# Reading a nanobody interface with a BolA/IbaG protein

The target is a BolA/IbaG family iron-sulfur metabolism protein from Gammaproteobacteria, or possibly one domain of it. Its site is a mostly helical surface with adjoining loops.

Target sequence: MKTQEIKSVIETSLSTDFVAVESADEVHFYVTVVSTVFEGVPMIKQHKMIKSLFSEAIENESIHAMSLKTYTPEKWRDLSS

Starting nanobody: QVQLVESGGGLVQPGGSLRLSCAASGFTFEYYPMYWVRQAPGKGPEWLSHMPAFSYTGKYTDSVKGRFTISRDNAKNTLYLQMNSLKPDDTAVYYCVAVSYLFGRTEYWGQGTQVTVSS

Co-folded model of the target and the binder:
């Protein structure tokens, strides 16, 4: 898959403040998502929420691996300061 | 098999209220953005309200904002539309729609439920 396709799926499927997707080989992806949907959600579940949007692409190996960094807007602002 | 079944439509007087339900099956309900769409006779579809994936906060068009409330119950795989202060202009078939944006755009539509607002 293309990085822009992954970014678009995330941005259209849920409310986000920021999404970044990087990949050198278009099968291993490094994804950052900032969203209020992560408030009160354990990190393991935050990652499951994002991976669930791509279940078919992971199953058919269009995506080999997805490394996730997920933040609330508050935590993201703290890191950026 | 993705299935969406709307219910709760009917005949109601102006100023009245109805609550629509959409029972979902064949998929994990909370993973999909959900919409309410209505189509009045002779008009195109109007996408009234939106519940993003994993969200409990709805978005609305101006024509229904303040009168209609979208909500979801993930334990029951059910989407709701509470419609208050109904007007004759709200007369339409109301559809529940789930959307997947993976590999483009795929829309899953229910059969619709008729809402008629008349004196």
């Amino acid at each position: 898959m293309k990085t822009q396709e992954i970014k678009s799926v995330i941005e259209t499927s849920l409310s986000t403040d920021f999404v970044a997707v990087e990949s050198a080989d278009e099968v291993h992806f490094y994804v950052t998502v900032v969203s209020t949907v992560f408030e009160g959600v354990p990190m393991i579940k935050q990652h499951k929420m994002i991976k669930s949007l791509f279940s078919e692409a992971i199953e058919n190996e269009s995506i080999h691996a997805m490394s996730l960094k997920t933040y609330t807007p508050e935590k993201w602002r703290d890191l950026s300061s | 098999q993705v299935q969406l079944v709307e219910s709760g439509g009917g005949l109601v007087q102006p100023g009245g209220s109805l609550r629509l339900s959409c029972a979902a099956s064949g998929f994990t309900f909370e993973y999909y953005p959900m919409y309410w769409v209505r189509q009045a006779p002779g008009k195109g579809p109007e996408w009234l309200s939106h519940m993003p994936a994993f969200s409990y906060t709805g978005k609305y068009t101006d024509s229904v904002k303040g009168r209609f409330t979208i909500s979801r119950d993930n334990a029951k795989n059910t989407l709701y539309l509470q419609m208050n202060s109904l007007k004759p202009d709200d007369t339409a078939v109301y559809y529940c729609v789930a959307v997947s944006y993976l590999f483009g755009r795929t829309e899953y539509w229910g059969q619709g439920t008729q809402v008629t607002v008349s004196s």

All structures and outcomes here are computational predictions, untested by experiment. Residues are numbered sequentially along each chain, without an antibody numbering scheme.

The binder starts with contacts from all three recognition loops. In CDR1, Tyr31 rests on target Ser52 and Pro33 on target Ser13. In CDR2, Ala53 hydrogen-bonds to target Ser13, and Phe54 lies against target Val37 and Met49. In CDR3, Tyr101 meets target Thr12, while Leu102 and Phe103 cover target Met1 and Ala57.

Each step mutates the incumbent, the best binder so far, beginning with the starting nanobody.

## Step 1: p.Ala53Ile

Problem: Is the p.Ala53Ile variant predicted to outperform the incumbent at binding?

Solution: No, it underperforms. Binder Ala53 makes a backbone-to-backbone hydrogen bond with target Ser13, whereas the isoleucine variant has no reliable placement. Such a bond needs the chains close together, which a bulky, branched side chain may prevent.

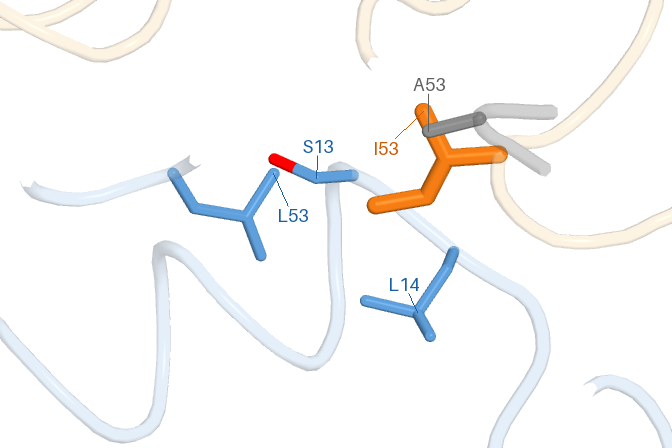
p.Ala53Ile overlaid on the earlier pose near target Ser13, Leu14 and Leu53, with the old side chain gray, the new one orange and target residues blue. The close-ups each come from a single predicted structure, whose polar contacts are dashed; a bond that most other predictions lack is treated as absent in the text.

## Step 2: p.Tyr101Val

Problem: Compared with the incumbent, does p.Tyr101Val improve predicted binding?

Solution: No, binding declines. Binder Tyr101 lies against target Thr12, and with valine the docking becomes uncertain. A short, branched side chain probably cannot replace the ring's reach and flat face. The incumbent stays.

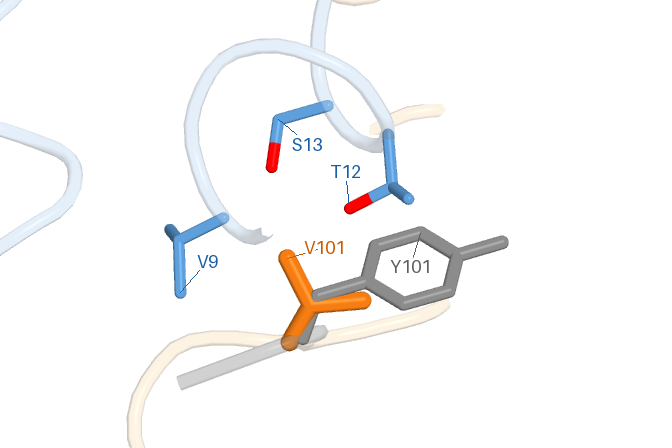
p.Tyr101Val overlaid on the earlier pose near target Val9, Thr12 and Ser13.

## Step 3: p.Pro33Thr

Problem: Is p.Pro33Thr a gain or a loss for predicted binding?

Solution: Seemingly a loss. Binder Pro33 sits against target Ser13, but the threonine variant finds no dependable pose. Proline is compact and restrains the backbone, and both properties may help seat CDR1. Proline stays.

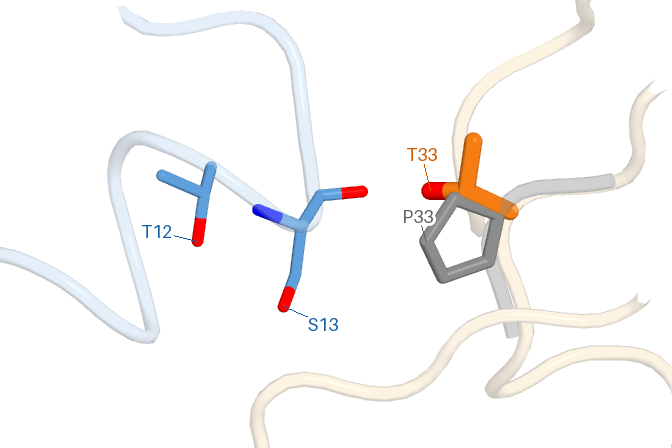
p.Pro33Thr overlaid on the earlier pose beside target Thr12 and Ser13.

## Step 4: p.Phe54His/p.Tyr101Asp/p.Leu102Met

Problem: Is this triple variant expected to bind less well than the incumbent?

Solution: Yes, less well. In the incumbent, Phe54 covers target Val37 and Met49, Tyr101 meets target Thr12, and Leu102 touches target Met1, Phe54 and Ala57. The variant cannot be placed with confidence. Added polarity at two packing positions could be costly, as could methionine's flexibility, but no single mutation can be blamed. None is kept.

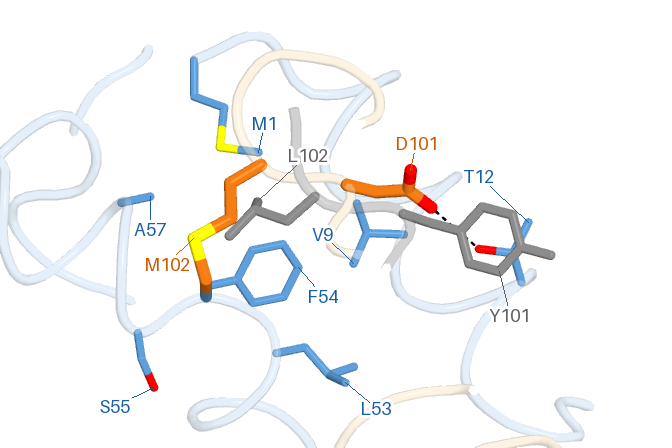
p.Leu102Met and p.Tyr101Asp with target residues including Met1, Thr12, Phe54 and Ala57.

## Step 5: p.Pro33Phe

Problem: How does p.Pro33Phe alter predicted recognition of the target?

Solution: Recognition worsens. The binder's proline contact with target Ser13 gives way to an uncertain pose. A large nonpolar replacement fails as the small polar one does, suggesting that proline's particular shape matters.

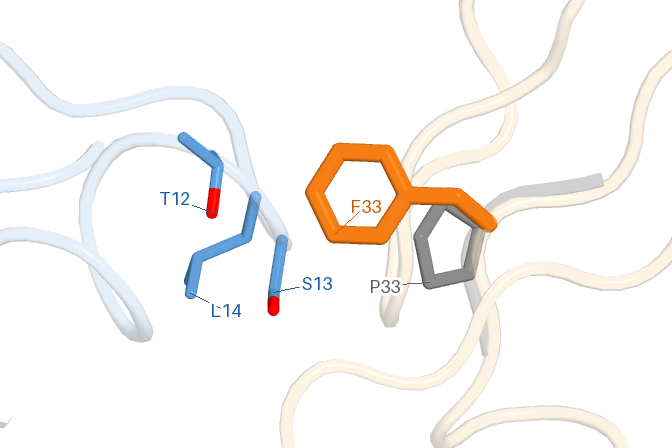
p.Pro33Phe overlaid on the earlier pose near target Thr12, Ser13 and Leu14.

## Step 6: p.Leu102Ile

Problem: After p.Leu102Ile, is the binder predicted to attach better than before?

Solution: No, it attaches less well. Binder Leu102 nestles among target Met1, Phe54 and Ala57, while isoleucine yields no convincing complex. These isomers differ in where they branch, so the patch appears to select for shape as well as hydrophobicity. Leucine stays.

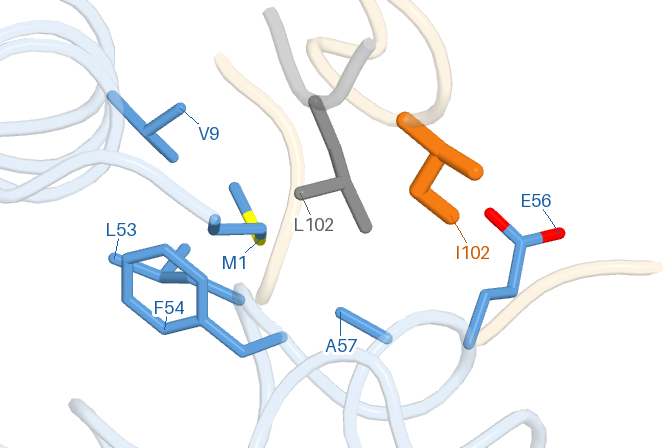
p.Leu102Ile overlaid on the earlier pose near target Met1, Phe54 and Ala57.

## Step 7: p.Phe29Leu

Problem: Does the p.Phe29Leu variant outperform the incumbent in predicted binding?

Solution: Yes, it outperforms and becomes the incumbent. Neither side chain at this CDR1 position consistently touches the target, so contacts do not explain the gain. Leucine may change how the loop settles against the nanobody's core.

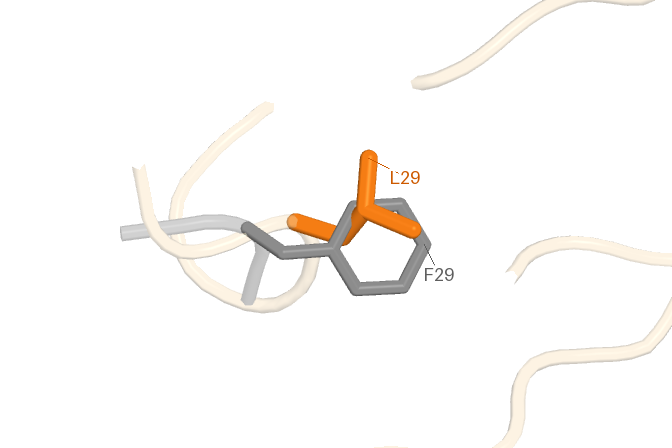
p.Phe29Leu, with no target residue close enough to be drawn.

## Step 8: p.Ala53Pro

Problem: Does p.Ala53Pro improve modelled binding over the incumbent?

Solution: No, binding declines sharply. Binder Ala53 shares a backbone hydrogen bond with target Ser13, and the proline variant has no trustworthy pose. Proline lacks an amide hydrogen and restricts backbone angles, either of which could disrupt that pairing. Alanine stays, having beaten both replacements.

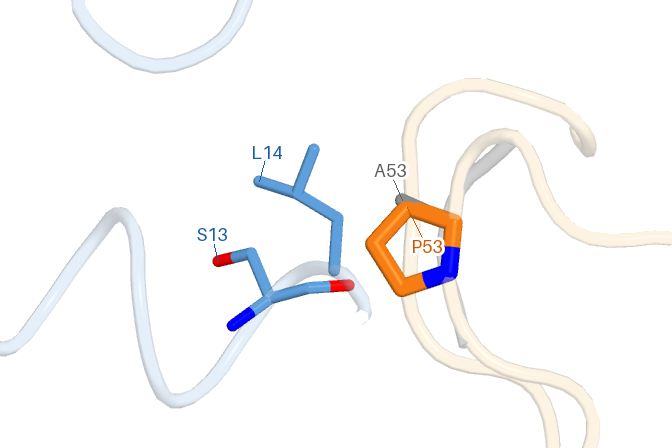
p.Ala53Pro overlaid on the earlier pose beside target Ser13 and Leu14.

## Step 9: p.Pro33Phe

Problem: With Leu29 now in the binder, is p.Pro33Phe a predicted gain or loss?

Solution: Seemingly a large loss. Giving up the proline that rests on target Ser13 again leaves the docking unresolved. The nearby leucine does not rescue the mutation, and Pro33 stays.

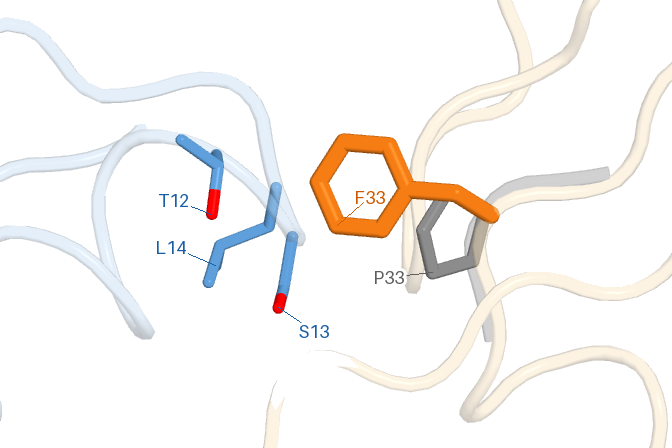
p.Pro33Phe laid onto the earlier design's pose beside target Thr12, Ser13 and Leu14.

## Step 10: p.Pro52Leu

Problem: Is the p.Pro52Leu variant expected to bind less well than the incumbent?

Solution: No, it binds better and is carried forward. In CDR2, Pro52 touches target Leu14, while Leu52 keeps that contact and extends to target Ser15. The longer aliphatic side chain plausibly covers this target loop more fully.

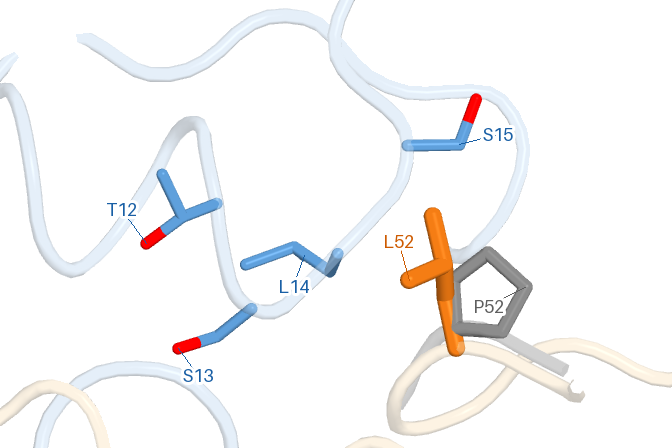
p.Pro52Leu beside target Thr12, Ser13, Leu14 and Ser15.

## Step 11: p.Phe54Leu/p.Tyr56Pro/p.Tyr101His

Problem: How do these three mutations alter predicted recognition?

Solution: Recognition improves, and all three are kept. At binder position 54, leucine retains target Val37 and Met49 but trades target Leu14 for Phe38. Binder His101 meets target Thr12 as tyrosine does, and binder position 56 has no steady contact before or after.

CDR1 also changes partners. Binder Glu30 gains a salt bridge with target Lys45, binder Tyr31 moves from target Ser52 to Met49, and binder Tyr32 hydrogen-bonds to the backbone of target Ser52. Binder Leu52 loses its contact with target Ser15. This step alone cannot divide the credit among the mutations.

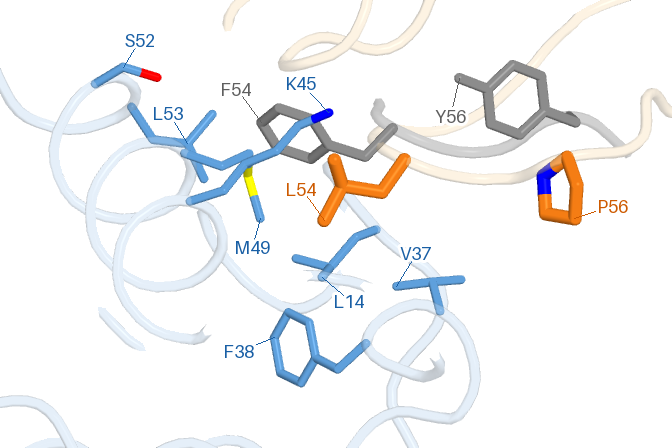
p.Phe54Leu and p.Tyr56Pro with target residues including Val37, Phe38, Lys45 and Met49.

## Step 12: p.Leu54Phe

Problem: After p.Leu54Phe, is the binder expected to attach better than before?

Solution: No, it attaches less well, so leucine stays. Phenylalanine keeps target Val37 and Met49 and reaches target Leu14 and Leu53, but loses target Phe38. Binder Leu52 regains target Ser15, and binder Tyr31 returns from target Met49 to Ser52. The binder's Glu30 salt bridge and Tyr32 hydrogen bond both vanish.

This reversal isolates position 54. The smaller leucine apparently lets CDR1 make polar contacts that outweigh the ring's extra packing.

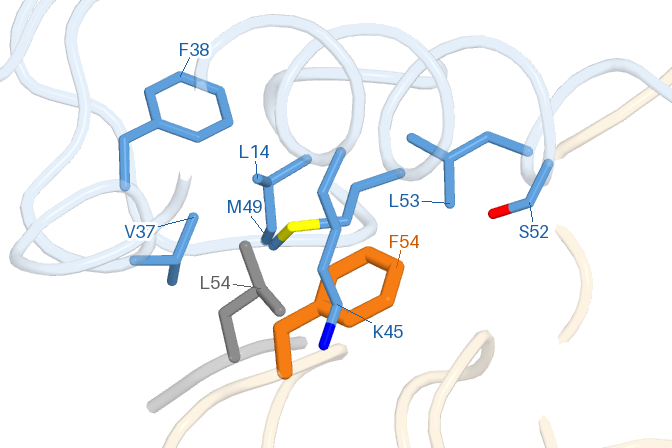
p.Leu54Phe among target Leu14, Val37, Phe38, Met49 and Leu53.

## Step 13: p.His101Tyr

Problem: Is the p.His101Tyr variant predicted to outperform the incumbent at binding?

Solution: No, it underperforms badly. Binder His101 lies against target Thr12, and restoring tyrosine leaves no reliable pose. Since tyrosine makes this contact in earlier designs, the present arrangement may have less room for it. Histidine, which stays, offers a smaller ring without retreating to valine's stubby shape.

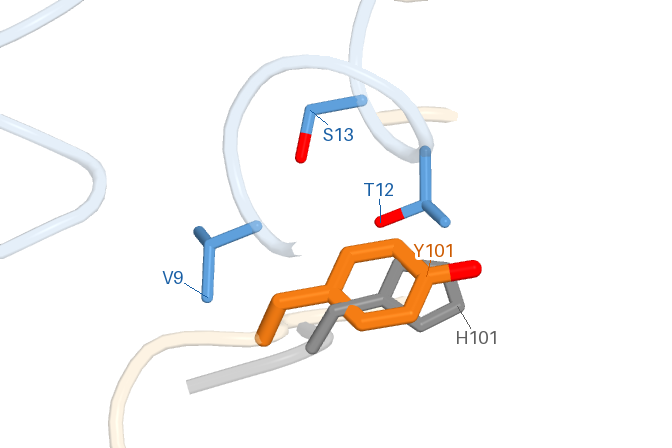
p.His101Tyr overlaid on the earlier pose near target Val9, Thr12 and Ser13.

## Step 14: p.Tyr32Glu

Problem: Compared with the incumbent, does p.Tyr32Glu improve computed binding?

Solution: No, binding declines steeply. Binder Tyr32 hydrogen-bonds to the backbone of target Ser52 and leans on target Leu53, while the glutamate variant docks ambiguously. A carboxylate cannot donate a hydrogen bond like tyrosine's hydroxyl and probably makes a poor neighbour for leucine. Tyrosine stays.

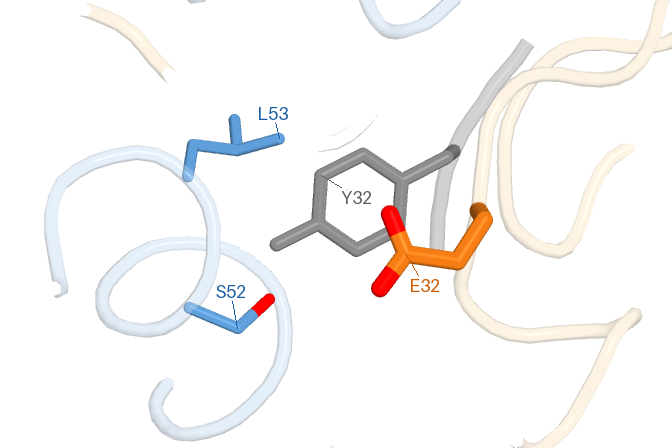
p.Tyr32Glu beside target Ser52 and Leu53.

## Step 15: p.Ser100Lys

Problem: Is p.Ser100Lys a gain or a loss for modelled binding?

Solution: Seemingly a gain, and it joins the incumbent. In CDR3, Ser100 has no lasting target contact, whereas Lys100 forms a salt bridge with target Glu56. Greater reach and a complementary charge could each contribute.

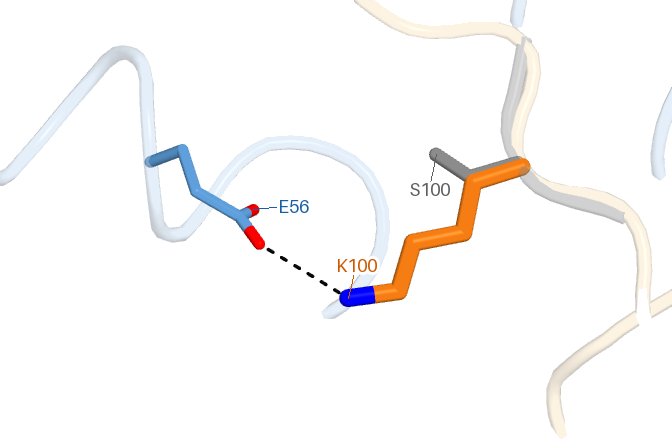
p.Ser100Lys beside target Glu56.

## Step 16: p.Leu52Tyr

Problem: Is the p.Leu52Tyr variant predicted to bind less well than the incumbent?

Solution: Yes, much less well. Binder Leu52 here touches both target Leu14 and Ser15, and so does tyrosine, so the contacts do not explain the drop. Perhaps leucine, which stays, fills a space that proline underfills and tyrosine crowds.

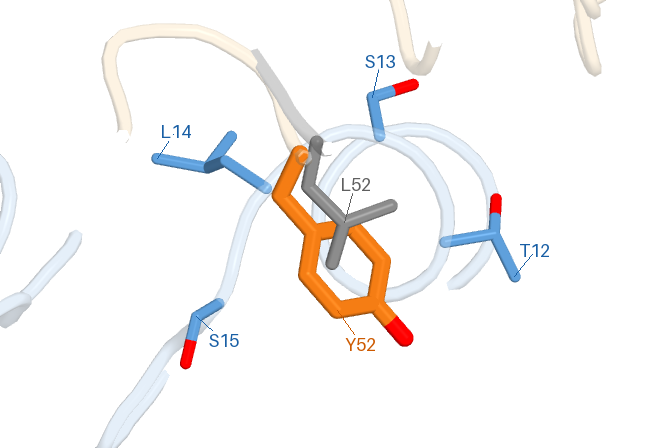
p.Leu52Tyr beside target Thr12, Ser13, Leu14 and Ser15.

## Step 17: p.Lys100His

Problem: How does p.Lys100His alter predicted recognition?

Solution: Recognition is essentially unchanged, and lysine is retained. Binder His100 only grazes target Leu53 and Glu56, yet giving up the salt bridge has no clear cost. The advantage over serine may therefore come from a larger polar side chain near target Glu56 more than from the ion pair itself.

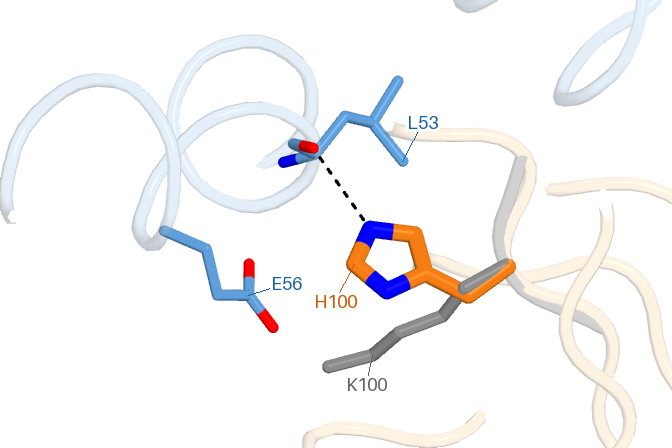
p.Lys100His near target Leu53 and Glu56.

## Step 18: p.Tyr31Met

Problem: After p.Tyr31Met, is the binder predicted to attach better than before?

Solution: No, it attaches far less well. Binder Tyr31 now lies across target Lys45, Lys48 and Met49, and methionine leaves the placement in doubt. A broad aromatic ring likely covers these long side chains better than a thin, flexible chain can. Tyrosine stays.

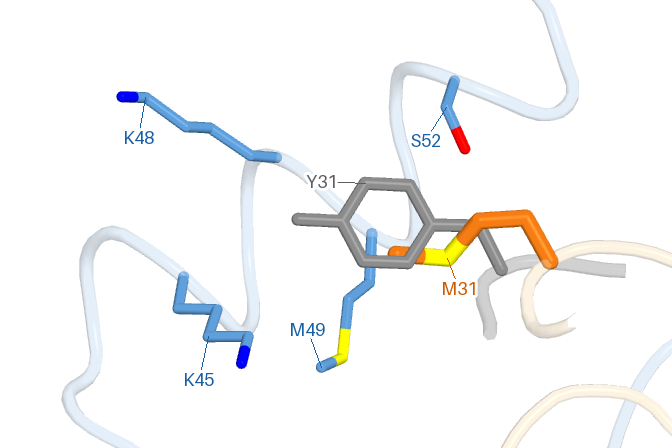
p.Tyr31Met near target Lys45, Lys48, Met49 and Ser52.

## The resulting design

The best design is the incumbent from step 15, carrying p.Phe29Leu/p.Pro52Leu/p.Phe54Leu/p.Tyr56Pro/p.Ser100Lys/p.Tyr101His. Its predicted binding is far better than the starting nanobody's, and its interface is modelled with confidence.

Final sequence: QVQLVESGGGLVQPGGSLRLSCAASGFTLEYYPMYWVRQAPGKGPEWLSHMLALSPTGKYTDSVKGRFTISRDNAKNTLYLQMNSLKPDDTAVYYCVAVKHLFGRTEYWGQGTQVTVSS

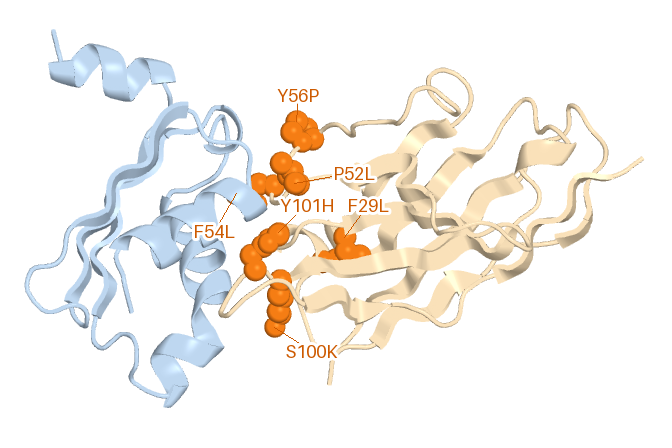
The whole final complex, with the target pale blue, the binder pale orange and side chains that differ from the start as orange spheres.

## What this target wants from a binder

In CDR1, the predictions favor aromatic Tyr31 across target Lys45, Lys48 and Met49, Tyr32 for the target's Ser52 backbone and Leu53, and compact Pro33 against target Ser13. Binder Glu30 pairs with target Lys45, though it is never varied. Binder Leu29 helps without steady contact.

In CDR2, they favor small Ala53 bonded to the backbone of target Ser13, flanked by medium aliphatic side chains: Leu52 against target Leu14 and Ser15, and Leu54 against target Val37, Phe38 and Met49. The contribution of binder Pro56 is unknown.

In CDR3, they favor lysine or histidine at position 100 near target Glu56, the small ring of His101 against target Val9 and Thr12, and Leu102 on target Met1, Phe54 and Ala57. Binder Phe103, also never varied, shares target Met1 and Ala57.

The predictions argue against replacing the binder's Pro33 or Ala53, large rings at its positions 52 and 54, branching next to the backbone at 101 or 102, and tyrosine at 101 in the final setting. They also disfavor trading the CDR1 tyrosines for a flexible chain at 31 or an acid at 32.